# Fitting a nanobody to a bacterial chalcone isomerase domain-containing protein

The nanobody covers a mixed surface on this bacterial chalcone isomerase domain-containing protein: a stretch of strand and loop rich in aromatic residues, beside helices bearing both charged and hydrophobic side chains.

Target sequence: MKILLKDCICASFLFSIVSSFAAEFEDPLQDLRLVGEAQLRVFFWRIYDSSIYTTSGSYEGVEPGLALKIEYRRAIDGDEFISRTGEEWEKLGLLSDESSEWLAKLEEFLPSVIRGDVIILKVGDNLESIFHYNFERIGEIKTPQFTRDFLSIWLSEKSSYPKLQQQLIGR

Starting nanobody: QVQLVESGGGLVQPGGSLRLSCAASRSISPLEAVGWYRQAPGKERESVASHLSGDPPVYADSVKGRFTISRDNAKNTVYLQMNSLKPEDTAVYYCTTPSIFTGTYSWGQGTQVTVSS

Folding the sequences together gives this model.
Amino acid sequence: MKILLKDCICASFLFSIVSSFAAEFEDPLQDLRLVGEAQLRVFFWRIYDSSIYTTSGSYEGVEPGLALKIEYRRAIDGDEFISRTGEEWEKLGLLSDESSEWLAKLEEFLPSVIRGDVIILKVGDNLESIFHYNFERIGEIKTPQFTRDFLSIWLSEKSSYPKLQQQLIGR
Amino acid sequence: QVQLVESGGGLVQPGGSLRLSCAASRSISPLEAVGWYRQAPGKERESVASHLSGDPPVYADSVKGRFTISRDNAKNTVYLQMNSLKPEDTAVYYCTTPSIFTGTYSWGQGTQVTVSS
């Protein structure tokens, strides 16, 4: 494709379209090591499969290079994600004046998902949250406290479902 | 923080019927699973009925054919119709809509159902 497009009269247009696909399709898990994984079931329904990756293969807290991968087993609306994120923060005692700004920003780019869809949060070098949908980068939130608060939903030791949290951190 | 309030419990004779209601403090999406649990004295809390829109309800074997879970999304309410009640159905009944992130259960105070002569 890249070589073929360089030889085409319409190369800039076709190159832009194909380059967008190629440039935005990346593996955010490349060179990361699996730490742990868990299935979420609610009653008899599988909701998603989840996994944590880090550069070392161990969980040492929220750090650059940590990735949370969620592969969905059922449809979930994007607005349900947003409103339920706020509820999880409230349960954890994490709500702040900034929380509503973060929910609005998530609403800008988080899609509704269907069975087989994958959402990945990768922690960047400055503790930003970088989101991928089916291995395509869709947005980010740069504030380190968002990254800590959002990942706390799964990884906090205060989790009311400690089996899921322990499985994700490799225990 | 979703709040769940169960009501409709009471004292009933064997063979009788009750309809439990569970009012939620916010809308319950059709994509959220709902369920009823019960806890009898000295026993662990156990699943009674559960439902996710688009799938058939699931019931415990001990209540199948006698209990029916339903919901009215416009009223943010989940129901449990209990027919042909038996003394073994005596328990505190709880509804729940577990987290779509962690599967953790939010519980209300429950409603007492007592089946005795």

Residues are numbered sequentially along each chain, without an antibody numbering scheme. All structures are computed, and the binding effects estimated from them have not been tested in the laboratory. Each candidate is made from the best design so far and compared with it.

## 1. G35S

Q: Binder G35, in CDR1, only grazes target F43. What does serine do here?

A: The predicted effect is negative. S35 rests against F43, but binder S29 loses its hydrogen bond to target E80. Even a small side chain may shift the fit.

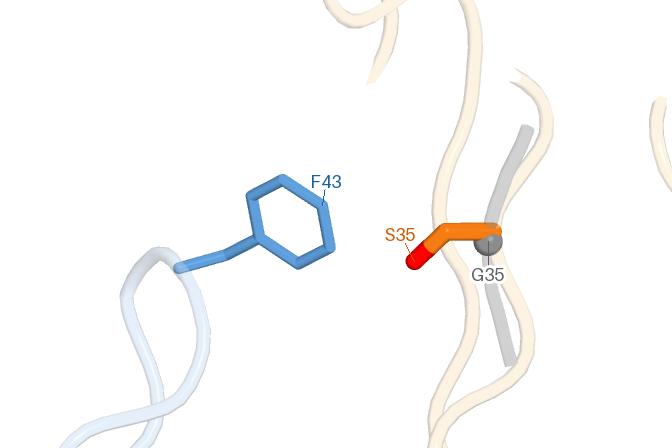
G35S beside target F43, with the old side chain gray, the new one orange and target residues blue. Only one of the repeated predictions is pictured each time, with dashes for its possible hydrogen bonds; only those that persist from model to model count as bonds in the text.

## 2. I100D

Q: In CDR3, binder I100 lies against target I76 and R84. How does aspartate fare?

A: It has a strongly negative predicted effect, and the nanobody cannot be placed reliably. Despite the nearby arginine, a charge probably cannot replace isoleucine's hydrophobic packing.

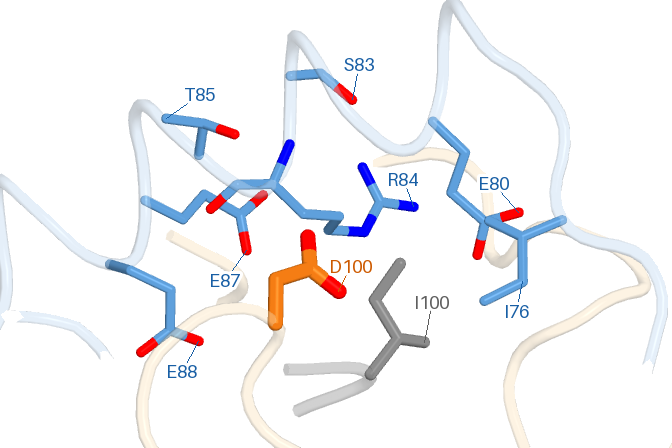
I100D laid onto the earlier design's pose, near target I76, E80 and R84.

## 3. F101A

Q: Binder F101, in CDR3, sits among target F81, R84, T85, E88, I153 and W154 and makes a backbone hydrogen bond to target Y48. What follows from trimming it to alanine?

A: The predicted effect is large and negative. No dependable binding pose emerges, so contacts cannot show whether losing the ring is itself the cause.

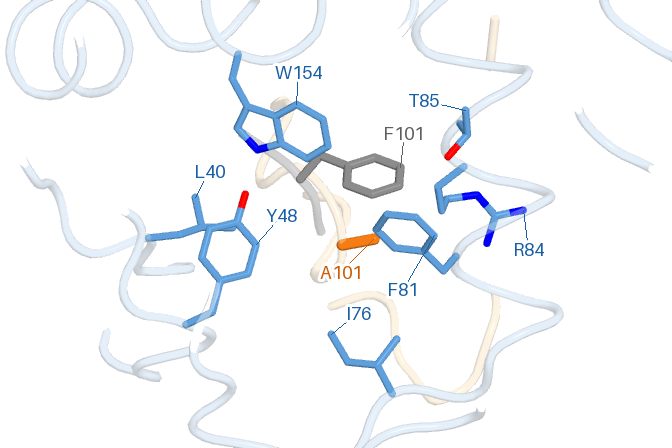
F101A among target Y48, F81, R84 and W154.

## 4. S99I

Q: Binder S99, in CDR3, hydrogen-bonds to E88 on a target helix. What if it becomes isoleucine?

A: The prediction is strongly negative, and the binding pose is uncertain. Isoleucine removes the hydroxyl and adds nonpolar bulk, which probably suits this charged patch poorly.

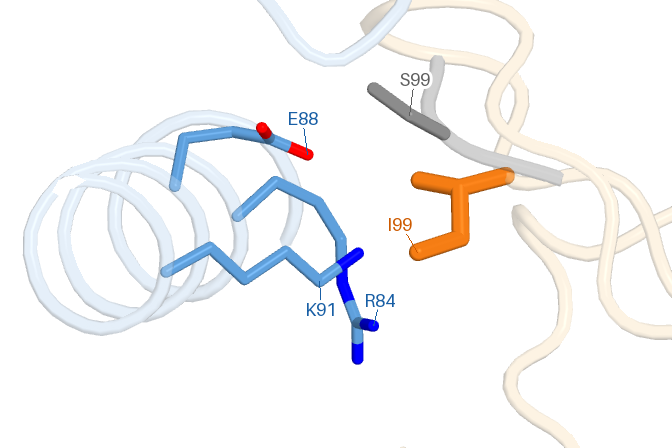
S99I near target R84, E88 and K91.

## 5. H51V and S99F

Q: Binder H51, in CDR2, brushes target W45, while binder S99 bonds to target E88. What happens with valine at 51 and phenylalanine at 99?

A: Together they have a strongly negative predicted effect. V51 still only brushes W45. F99 lies against target R84 and E88 without the hydrogen bond, and binder R26 and I100 lose their packing against R84. Candidate 4 makes position 99 the likelier cause, though neither substitution is isolated.

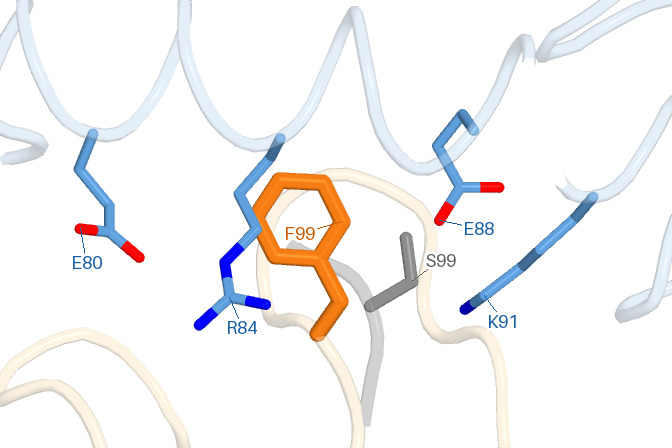
S99F near target E80, R84, E88 and K91.

## 6. L52I

Q: Binder L52, in CDR2, contacts target W45 and R74. Does switching to isoleucine matter?

A: The predicted effect is neutral. I52 keeps both contacts, as seems reasonable for an equally sized hydrophobic residue. The substitution is not carried forward here.

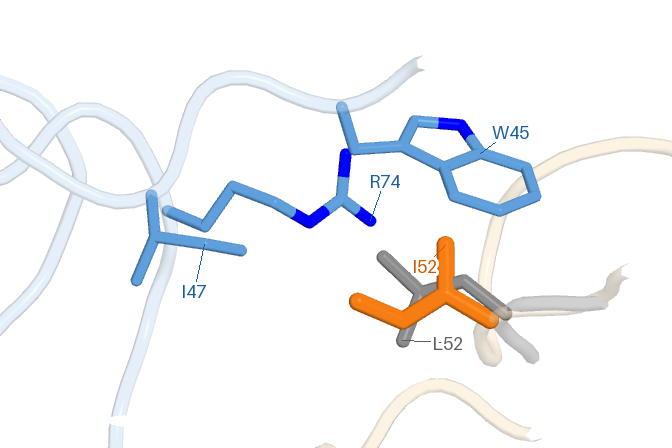
L52I beside target W45, I47 and R74.

## 7. G35I

Q: Binder G35 has only glancing contact with target F43. How does a hydrophobic isoleucine compare?

A: Its predicted effect is negative. I35 and binder S47 now meet F43, but binder A33 loses contact with it. Since serine is also unfavorable, glycine may leave room that the target's ring needs.

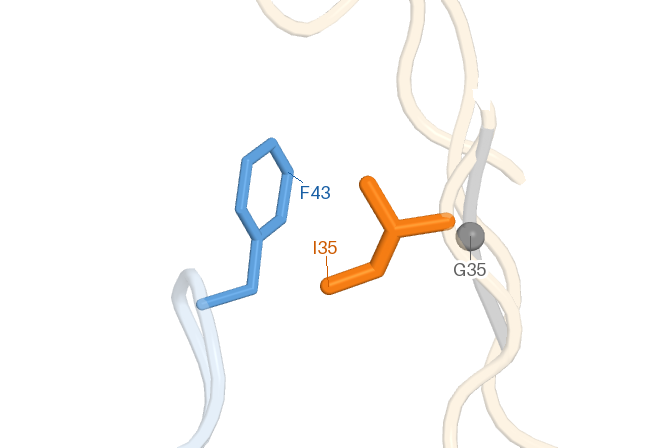
G35I beside target F43.

## 8. E32D

Q: Binder E32, in CDR1, forms a salt bridge with target R84 but lies near the like-charged target E80. What does the shorter aspartate change?

A: The effect is predicted to be negative. D32 keeps the bridge and avoids E80, yet binder R26 loses packing against target R84 and E87, and binder Q1 loses a backbone hydrogen bond to target E90. The shorter reach may shift the nanobody at a cost that new contacts elsewhere do not repay.

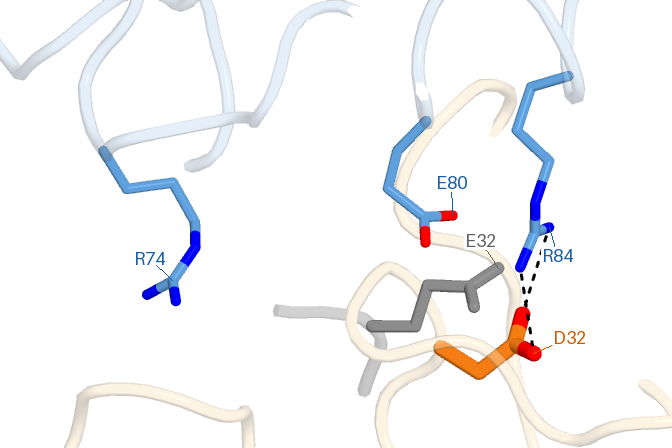
E32D near target R74, E80 and R84.

## 9. T104E

Q: Binder T104, in CDR3, touches and hydrogen-bonds to S160 in a target loop. How does glutamate perform?

A: The predicted effect is positive, and T104E joins the best design so far. E104 keeps the hydrogen bond and reaches target Y161, while binder T102 gains contact with target L164. The longer polar side chain may fit this loop better.

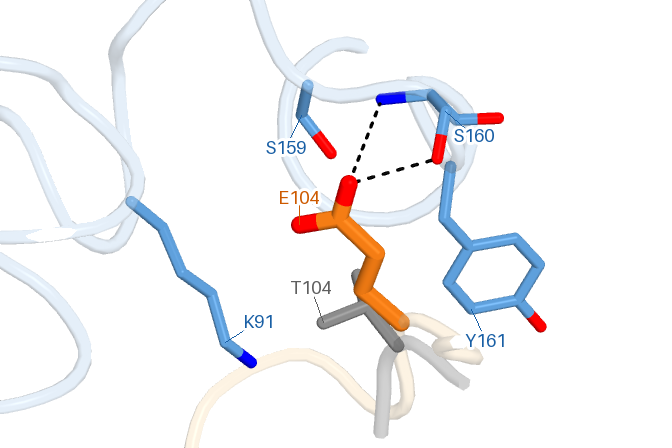
T104E near target K91, S160 and Y161.

## 10. F101S

Q: Binder F101 nestles among target F81, R84, T85, E88, I153 and W154, with a backbone bond to target Y48. What does serine do, with T104E present?

A: The predicted effect is about neutral, so F101 stays. S101 keeps the backbone bond and the E88 contact but gives up the other packing, and binder E32 loses its salt bridge. The ring thus seems dispensable in this background. The contacts do not explain why serine is tolerated when alanine, tried before T104E, is not.

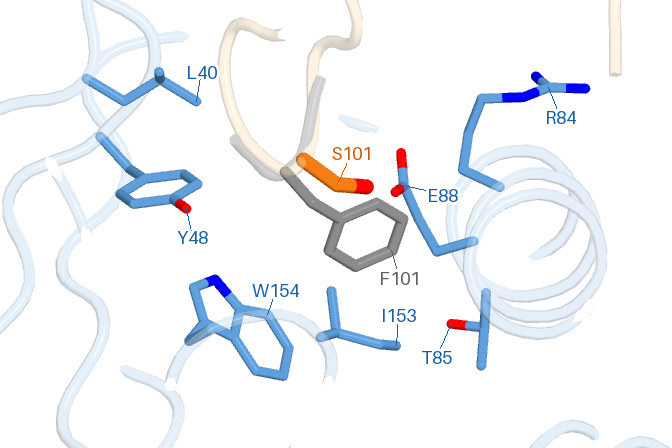
F101S among target Y48, E88, I153 and W154.

## 11. A33M

Q: Binder A33, in CDR1, sits against target F43 and W45. What comes of extending it to methionine?

A: A large negative effect is predicted. M33 touches target V42, F43 and I47 but no longer W45. Its bulk probably disturbs how the aromatic stretch seats on the nanobody.

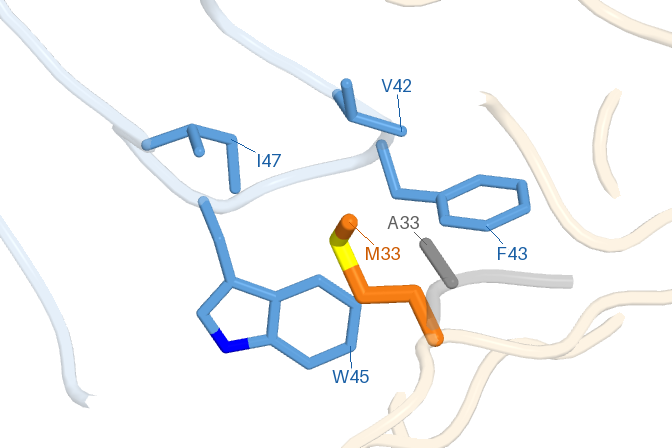
A33M beside target V42, F43, W45 and I47.

## 12. L52I and D55S

Q: In CDR2, binder L52 contacts target W45 and R74. Binder D55 touches and hydrogen-bonds to W45 and, in the current model, forms a salt bridge with R74. How do isoleucine at 52 and serine at 55 fare together?

A: The pair has a positive predicted effect, and both are carried forward. I52 keeps its partners, while S55 touches W45 and hydrogen-bonds to R74. Binder S27 also gains a backbone hydrogen bond to target R84. L52I alone is neutral in candidate 6, which points to D55S or the combination. A small uncharged residue may sit more comfortably beside tryptophan.

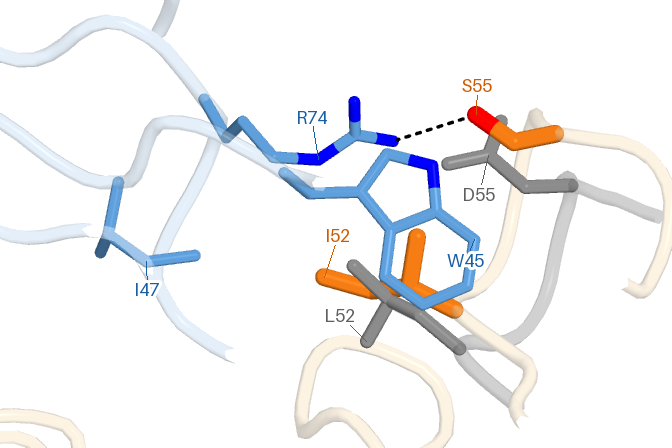
L52I and D55S beside target W45, I47 and R74.

## 13. P98M

Q: Binder P98, in CDR3, rests on target V42 and F43. What happens with methionine?

A: The prediction is negative. M98 retains both contacts, but binder R26 loses its salt bridge to target E87 and its packing on that helix. Proline's rigidity may help position the binding loops.

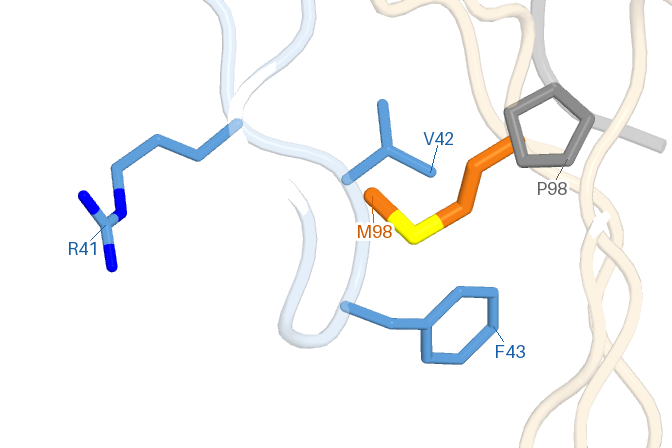
P98M near target R41, V42 and F43.

## 14. L31S

Q: Binder L31, in CDR1, lies against target I76 and D77. What is the effect of serine?

A: It is predicted to be positive, and L31S is kept. S31 still touches I76 and adds a hydrogen bond to target E80. A small hydroxyl-bearing residue likely suits this acidic edge better than leucine.

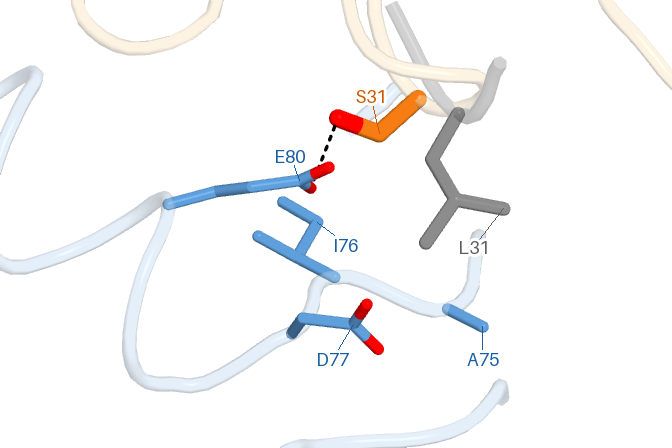
L31S near target I76, D77 and E80.

## 15. T102G

Q: Binder T102, in CDR3, contacts target I153. What if glycine replaces it?

A: This candidate's predicted effect is strongly negative. G102 loses I153 and only skims target L40 and Y161, while binder E104's hydrogen bond to target S160 gives way to one between backbones. Lost packing and a more flexible loop probably both contribute.

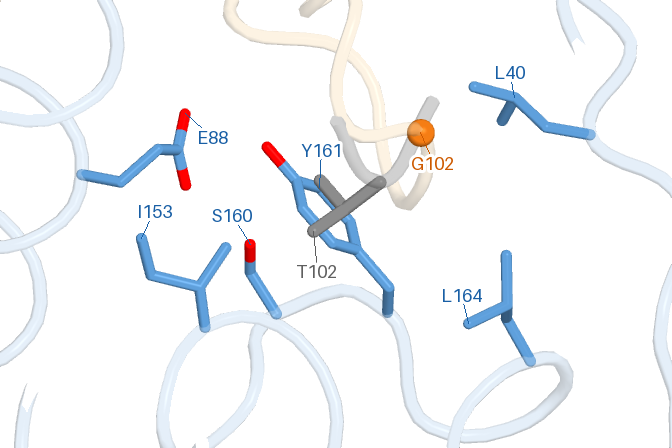
T102G among target L40, I153, S160 and Y161.

## What this target wants

Candidate 14 is the best overall, carrying L31S, L52I, D55S and T104E. Its predicted binding is far better than that of the starting design, and its interface is modeled with confidence.

Final nanobody: QVQLVESGGGLVQPGGSLRLSCAASRSISPSEAVGWYRQAPGKERESVASHISGSPPVYADSVKGRFTISRDNAKNTVYLQMNSLKPEDTAVYYCTTPSIFTGEYSWGQGTQVTVSS

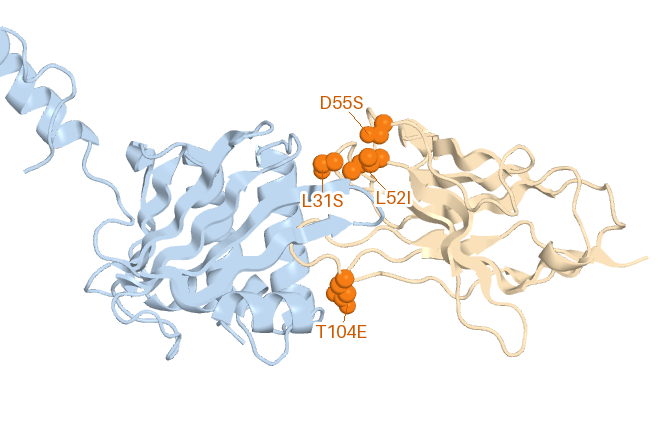
The final complex, with the target pale blue, the binder pale orange and the side chains of L31S, L52I, D55S and T104E as orange spheres.

Around target F43 and W45, the predictions favor small binder residues at A33 and G35, proline at 98, and leucine or isoleucine at 52, with the I52 and S55 pairing preferred. Binder Y37, S50, V58 and Y105 also line this aromatic patch, though none is varied.

Along the target's charged helix, they favor polar partners: binder S31 for target E80, binder E32 for target R84, and binder S99 for target E88. CDR3 does best with hydrophobic I100, with T102 against target I153, and with E104, which in the final model bonds to target S160 and forms a salt bridge with target K91. Binder F101 packs broadly, although serine can match it once T104E is present.

The predictions disfavor added bulk at binder positions 33 and 35, large nonpolar residues at 99, aspartate at 32 or 100, methionine at 98, alanine at 101 and glycine at 102.